# Side-chain preferences of a nanobody against a bacterial Fido domain protein

The target was a bacterial Fido domain-containing protein: MVAIRRDFAAPMTATMLFDWHRMLMRGNARITAGAWRAHAEPMQVVSGPIGRETVHFEAPPSAAVPAMMDTFIDWFNATAPQGATPIKQAPVRSALAHLYFETVHPFEDGNGRIGRAISEKALSQGLGRPGLLSLSKAIEADRDAYYDALNFAQRTNEVDNVQDLSHI

The starting binder was a 118-residue nanobody: EVQLVESGGGLVQPGGSLRLSCAASDYTFSYSSFGWYRQAPGKGREFVAAISSSGNTYYADSVKGRFTISRDNSKNTVYLQMNSLRAEDTAVYYCAANSYYDPTKTYWGQGTQVTVSS

The site was largely helical, centred on target Ala63 to Ala78 and flanked by Phe57, Tyr100, Thr103 and Asn157. The nanobody's CDR2 loop lay against target Pro66, Ala67, Asp70, Thr71 and Asp74, while CDR3 reached from Met68 and Trp75 to the flanking residues. Numbering is sequential along each chain and follows no antibody scheme. Nothing was measured in the laboratory: every structure was predicted, and every outcome was judged from the modelled interface.

## CDR1 and the central helix

The first trial, Tyr31Phe in CDR1, gave a better predicted binder and became the working design. The tyrosine had only grazed target Thr71, whereas in a shifted pose the phenylalanine packed against target Asp74, Trp75 and Ala78. Losing the hydroxyl probably let the ring settle on this partly nonpolar patch.

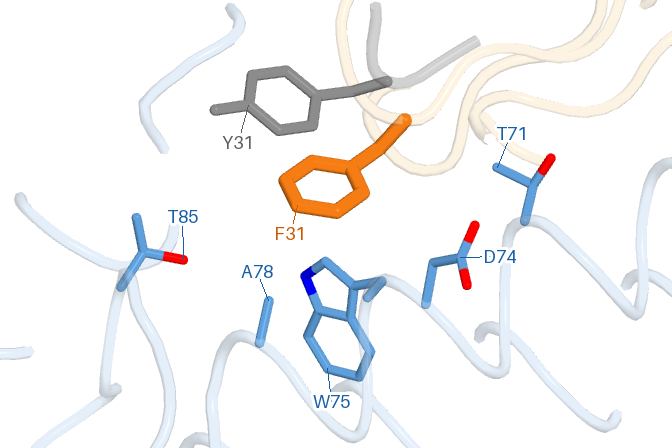
Tyr31Phe near target Asp74, Trp75 and Ala78, with the old side chain gray, the new one orange and the target's residues blue. These views use one predicted model apiece and draw its polar contacts as dashes; the description keeps to bonds found in a majority of the models.

With Ser33Ile, computed binding fell sharply. The serine had rested on target Ala67. Isoleucine reached Thr71 as well, but the pose moved and binder Phe31 lost its patch, suggesting that the branched side chain was too bulky so close to the helix.

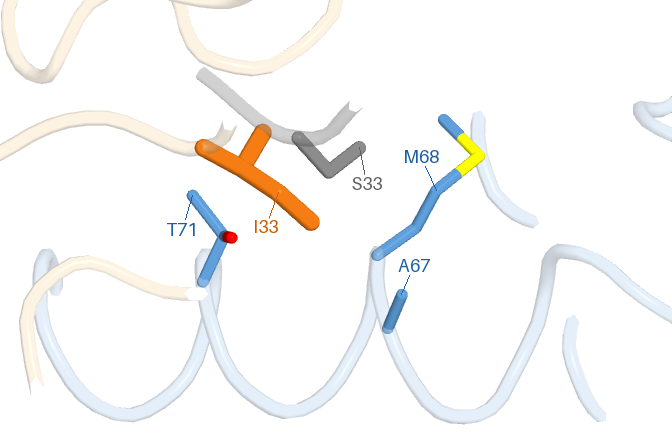
Ser33Ile beside target Ala67, Met68 and Thr71.

## The CDR3 and CDR2 surfaces

Thr104Gly in CDR3 scored above the working design and was carried forward. The threonine had packed on target Phe57, which glycine merely brushed. Binder Pro103 now met that ring instead, and binder Tyr101 reached target Tyr100. Removing the side chain may have let the loop fit more closely.

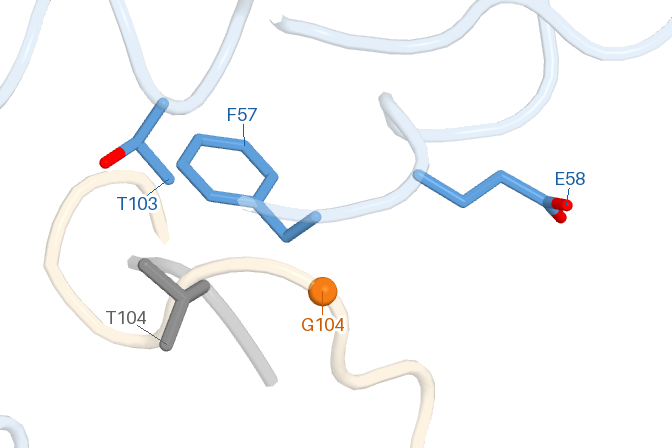
Thr104Gly near target Phe57, Glu58 and Thr103.

Ser53Ile with Ser54Phe, in CDR2, made a far poorer predicted binder. The serines had hydrogen-bonded to target Thr71 and Asp74, respectively, and the variant could not be placed reliably. Two large hydrophobic groups may have suited this polar surface badly, though their effects were not separated.

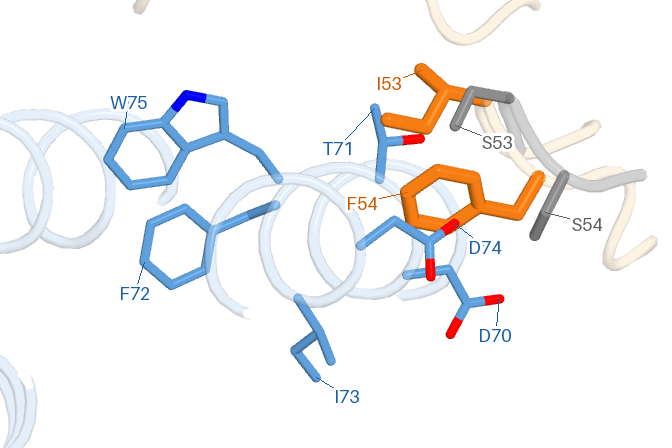
Ser53Ile and Ser54Phe laid onto the earlier pose, near target Asp70, Thr71 and Asp74.

Ser99Arg left computed binding essentially unchanged and was not kept. Like the serine, the arginine made only glancing contact with target Met68 and Thr103, so its charge apparently found no useful partner.

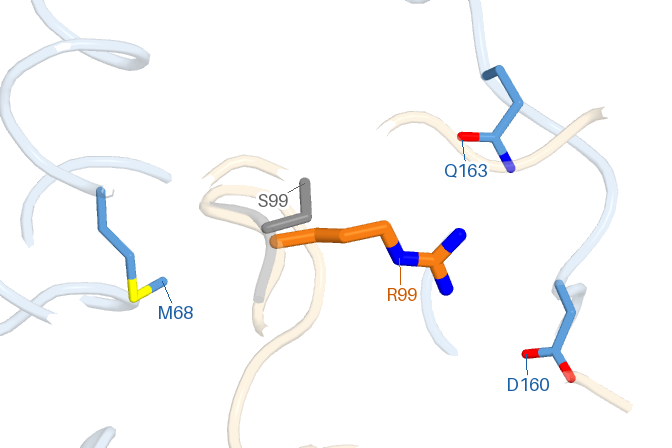
Ser99Arg with target Met68, Asp160 and Gln163.

A trial combining Ala50Val, Ser52Arg, Ser99Met and Tyr100Phe scored far below the working design. Binder Ala50 and Ser99 had been marginal, but Ser52 had packed on target Ala67 and Asp70, and binder Tyr100 on target Thr71, Phe72, Tyr100 and Val104. No dependable pose emerged. Crowding by arginine at position 52 was one possible cause among several.

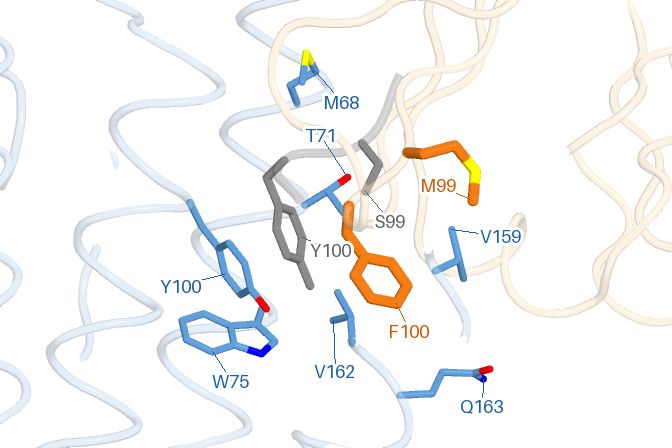
Tyr100Phe and Ser99Met laid onto the earlier pose, near target Met68, Thr71, Trp75 and Tyr100.

Pro103Met with Thr106Val scored level with the working design, which was retained. Methionine kept the proline's contact with target Phe57 and exchanged Thr103 and Asn157 for Thr156. Valine, like threonine, hardly reached target Pro61. One nonpolar group seemed to cover Phe57 about as well as another.

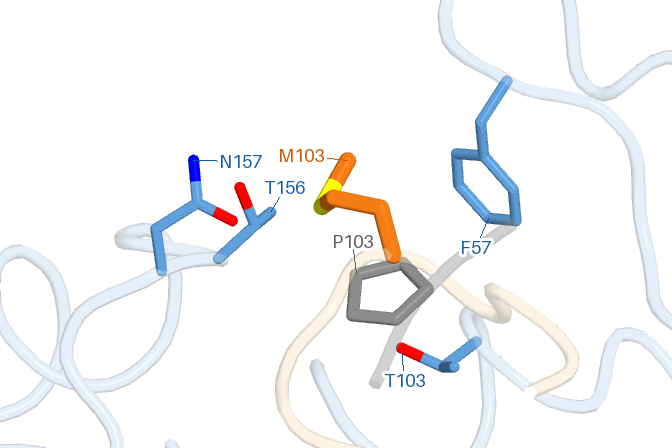
Pro103Met beside target Phe57, Thr103, Thr156 and Asn157.

## CDR2 along the central helix

Ser53Leu made no appreciable difference to computed binding and was set aside. Leucine gave up the serine's side-chain hydrogen bond to target Thr71 but preserved the backbone bond and the packing. The hydroxyl therefore appeared dispensable, and a larger hydrophobic residue could be tolerated here.

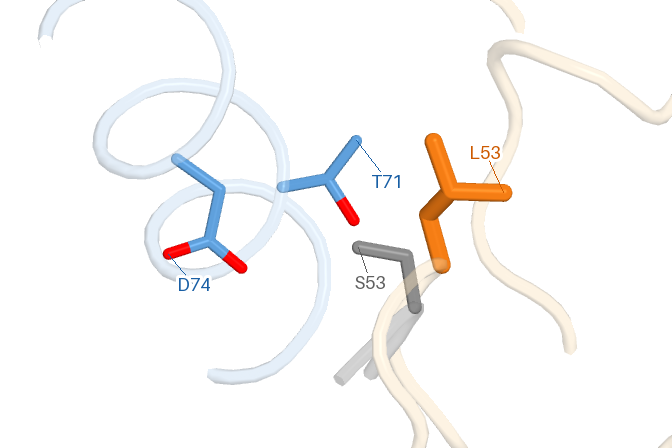
Ser53Leu beside target Thr71 and Asp74.

When Ser52Asn, Ser53Met, Ser54Gly and Asn56Tyr were introduced together, computed binding dropped steeply. The original residues had covered target Ala67 and hydrogen-bonded to Asp70, Thr71 and Asp74, while the variant had no credible docked position. Disturbing so much of this polar network at once was a plausible cause.

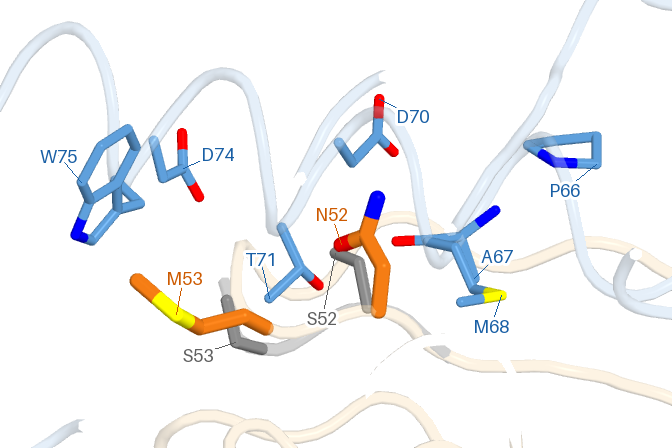
Ser53Met and Ser52Asn laid onto the earlier pose, near target Ala67, Asp70, Thr71 and Asp74.

Tyr58Leu alone produced a much poorer predicted binder. The tyrosine had packed on target Pro66, Ala67 and Asp70 and hydrogen-bonded to that aspartate. Leucine offers neither a flat ring nor a hydroxyl, which probably explains why the complex could no longer be modelled with confidence.

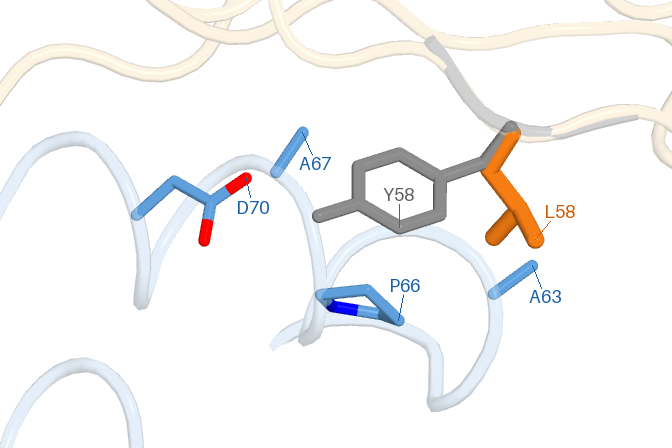
Tyr58Leu laid onto the earlier pose, beside target Pro66, Ala67 and Asp70.

The pair Ser33Tyr and Ser53Gly scored well below the working design. Tyrosine added target Thr71 to the serine's contacts with Ala67 and Met68, but glycine lost position 53's hold on Thr71. The pose shifted, and binder Asn98 left target Met68. Bulk at position 33 may again have displaced the binder, although the glycine could also have contributed.

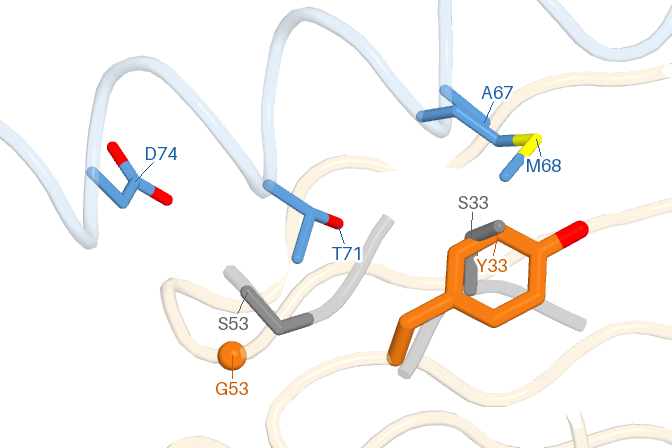
Ser33Tyr and Ser53Gly near target Ala67, Met68, Thr71 and Asp74.

## CDR3 and the flanking loops of the binder

Computed binding went down heavily with Tyr100Trp, Tyr101Phe, Asp102Asn and Gly104Met. In an altered pose, tryptophan met target Trp75 and Tyr100 but lacked the tyrosine's contacts with Thr71, Phe72 and Val104, and binder Phe101 moved off target Tyr100. Binder Asn102 gained target Asn157, while binder Met104 took over target Phe57 from binder Pro103. The enlarged loop may have fitted less well, but no single mutation could be blamed.

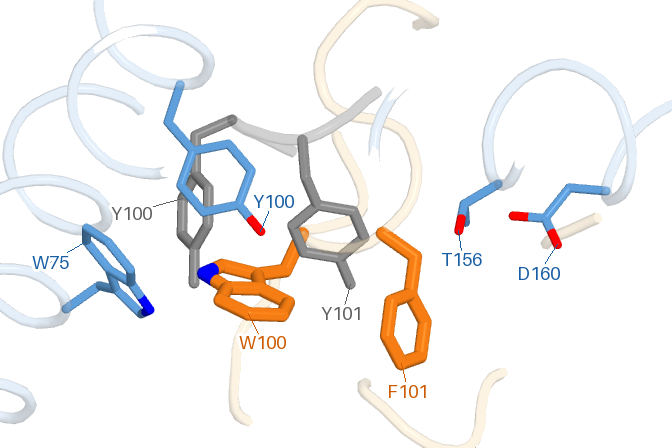
Tyr100Trp and Tyr101Phe near target Trp75 and Tyr100, with the old binder laid onto the new pose.

Asp102Gly scored about the same as the working design and was not adopted. The aspartate had scarcely touched target Asn157, and glycine only skimmed Phe57, consistent with a side chain that contributed little.

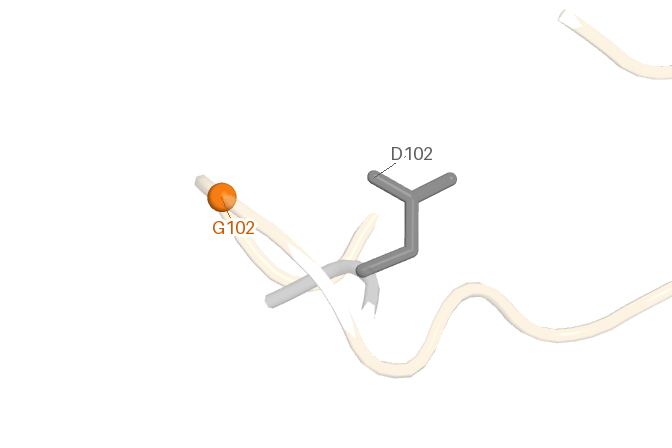
Asp102Gly, with the old binder laid onto the new pose and no target residue close enough to be drawn.

Ser30Arg with Asn98Tyr raised computed binding, and both entered the working design. Where the serine had made no lasting contact, arginine formed a salt bridge with target Asp74, although binder Ser54 lost its hydrogen bond to that residue. Tyrosine kept the asparagine's packing on target Met68 and added a hydrogen bond to Thr103.

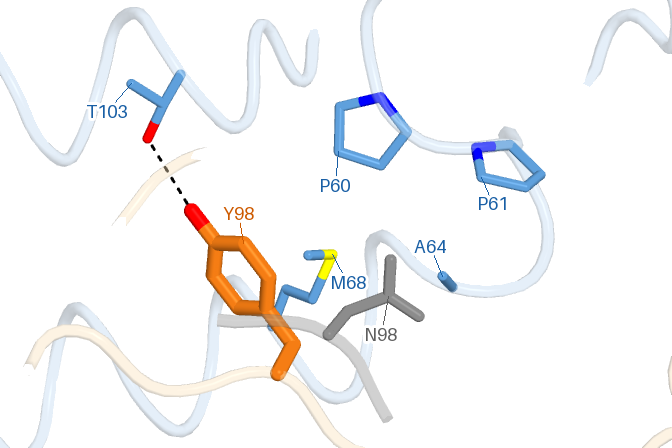
Asn98Tyr near target Pro60, Pro61, Met68 and Thr103.

The reversion Tyr98Asn left computed binding steady, so the tyrosine stayed. Asparagine still packed on target Met68, and losing the bond to Thr103 had no clear cost. By inference, the preceding gain came mainly from binder Arg30 and its salt bridge.

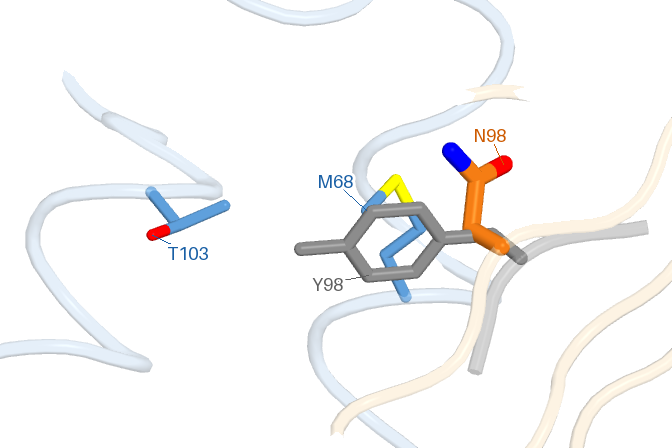
Tyr98Asn beside target Met68 and Thr103.

Tyr27Phe, Tyr98His, Tyr100Arg and Tyr101Ile together yielded a better predicted binder, which became the working design. Position 27 remained off the target, but the pose shifted. Histidine kept target Met68 and traded the Thr103 bond for packing on Pro60 and Pro61. Arginine gave up the tyrosine's contacts with target Met68, Thr71, Phe72 and Val104, but still packed on target Tyr100 and made a backbone hydrogen bond to Thr103.

Isoleucine lay against target Leu99, Ala153 and Asn157, whereas the tyrosine had packed on Gln163, and binder Tyr107 gained a hydrogen bond to Asn157. An aliphatic side chain plausibly suited this largely nonpolar spot, but the credit belonged to the set.

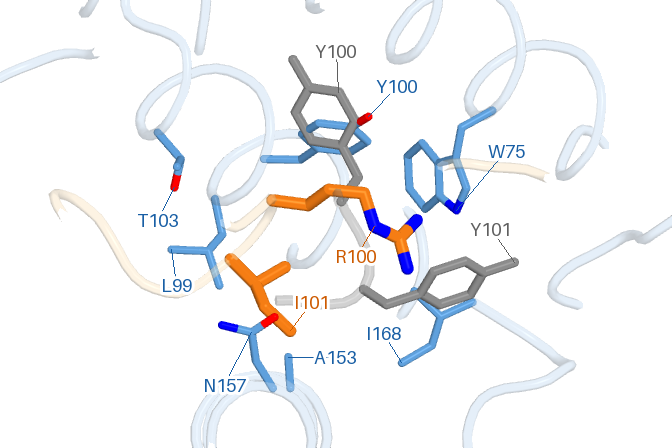
Tyr100Arg and Tyr101Ile near target Leu99, Tyr100, Thr103, Ala153 and Asn157, with the old binder laid onto the new pose.

With Phe27Asn, Ser52His, Ile101Leu and Tyr107Thr, the variant scored far below the working design. It had no trustworthy pose, so the contacts could not identify the cause. Position 27 had been outside the interface, but the other mutations altered the packing at target Ala67, Asp70, Leu99 and Ala153 and removed the tyrosine that bonded to Asn157.

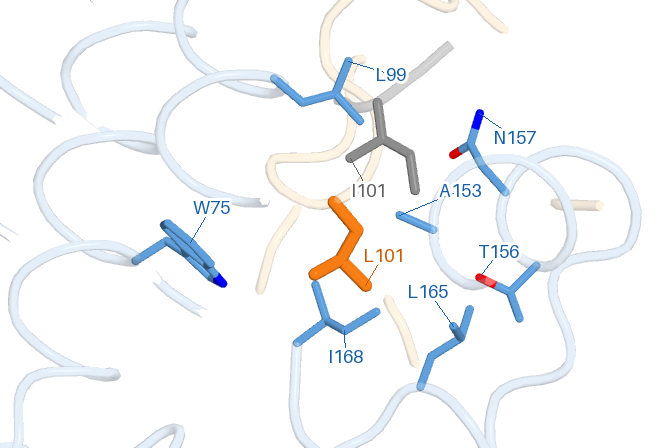
Ile101Leu laid onto the earlier pose, near target Leu99, Ala153 and Asn157.

## What the target asks of a binder

The best design carried Tyr27Phe, Ser30Arg, Tyr31Phe, Asn98His, Tyr100Arg, Tyr101Ile and Thr104Gly. It was a far better predicted binder than the start, with a confidently modelled interface.

Its sequence was: EVQLVESGGGLVQPGGSLRLSCAASDFTFRFSSFGWYRQAPGKGREFVAAISSSGNTYYADSVKGRFTISRDNSKNTVYLQMNSLRAEDTAVYYCAAHSRIDPGKTYWGQGTQVTVSS

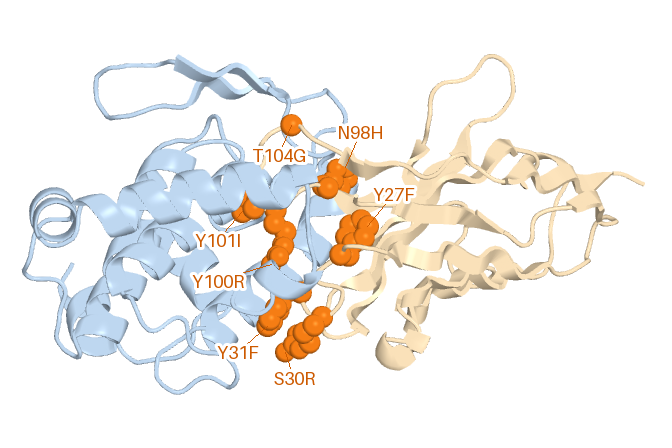
The final complex, with the target pale blue, the binder pale orange and the side chains that differ from the start as orange spheres.

Along the central helix, the predictions favored arginine at binder position 30 to pair with target Asp74, phenylalanine at 31 against Trp75 and Ala78, a small residue at 33 over Ala67, and tyrosine at 58 against Pro66 and Asp70. Binder Ser52 and Asn56 also engaged target Asp70, and position 53 held Thr71 through its backbone with either serine or leucine.

In CDR3, the predictions favored glycine at 104, with a nonpolar residue at 103 covering target Phe57. They also favored His98, Arg100 and Ile101 as a group, spanning target Pro60, Met68, Tyr100, Leu99 and Ala153, with binder Tyr107 bonded to target Asn157. The single mutations tried at binder positions 99 and 102 made little difference.

The changes to avoid were bulk at position 33, loss of the tyrosine at 58 and extensive replacement of the polar CDR2 residues. Every variant that enlarged binder Ser52 also lost a reliable pose, although that mutation was never made alone.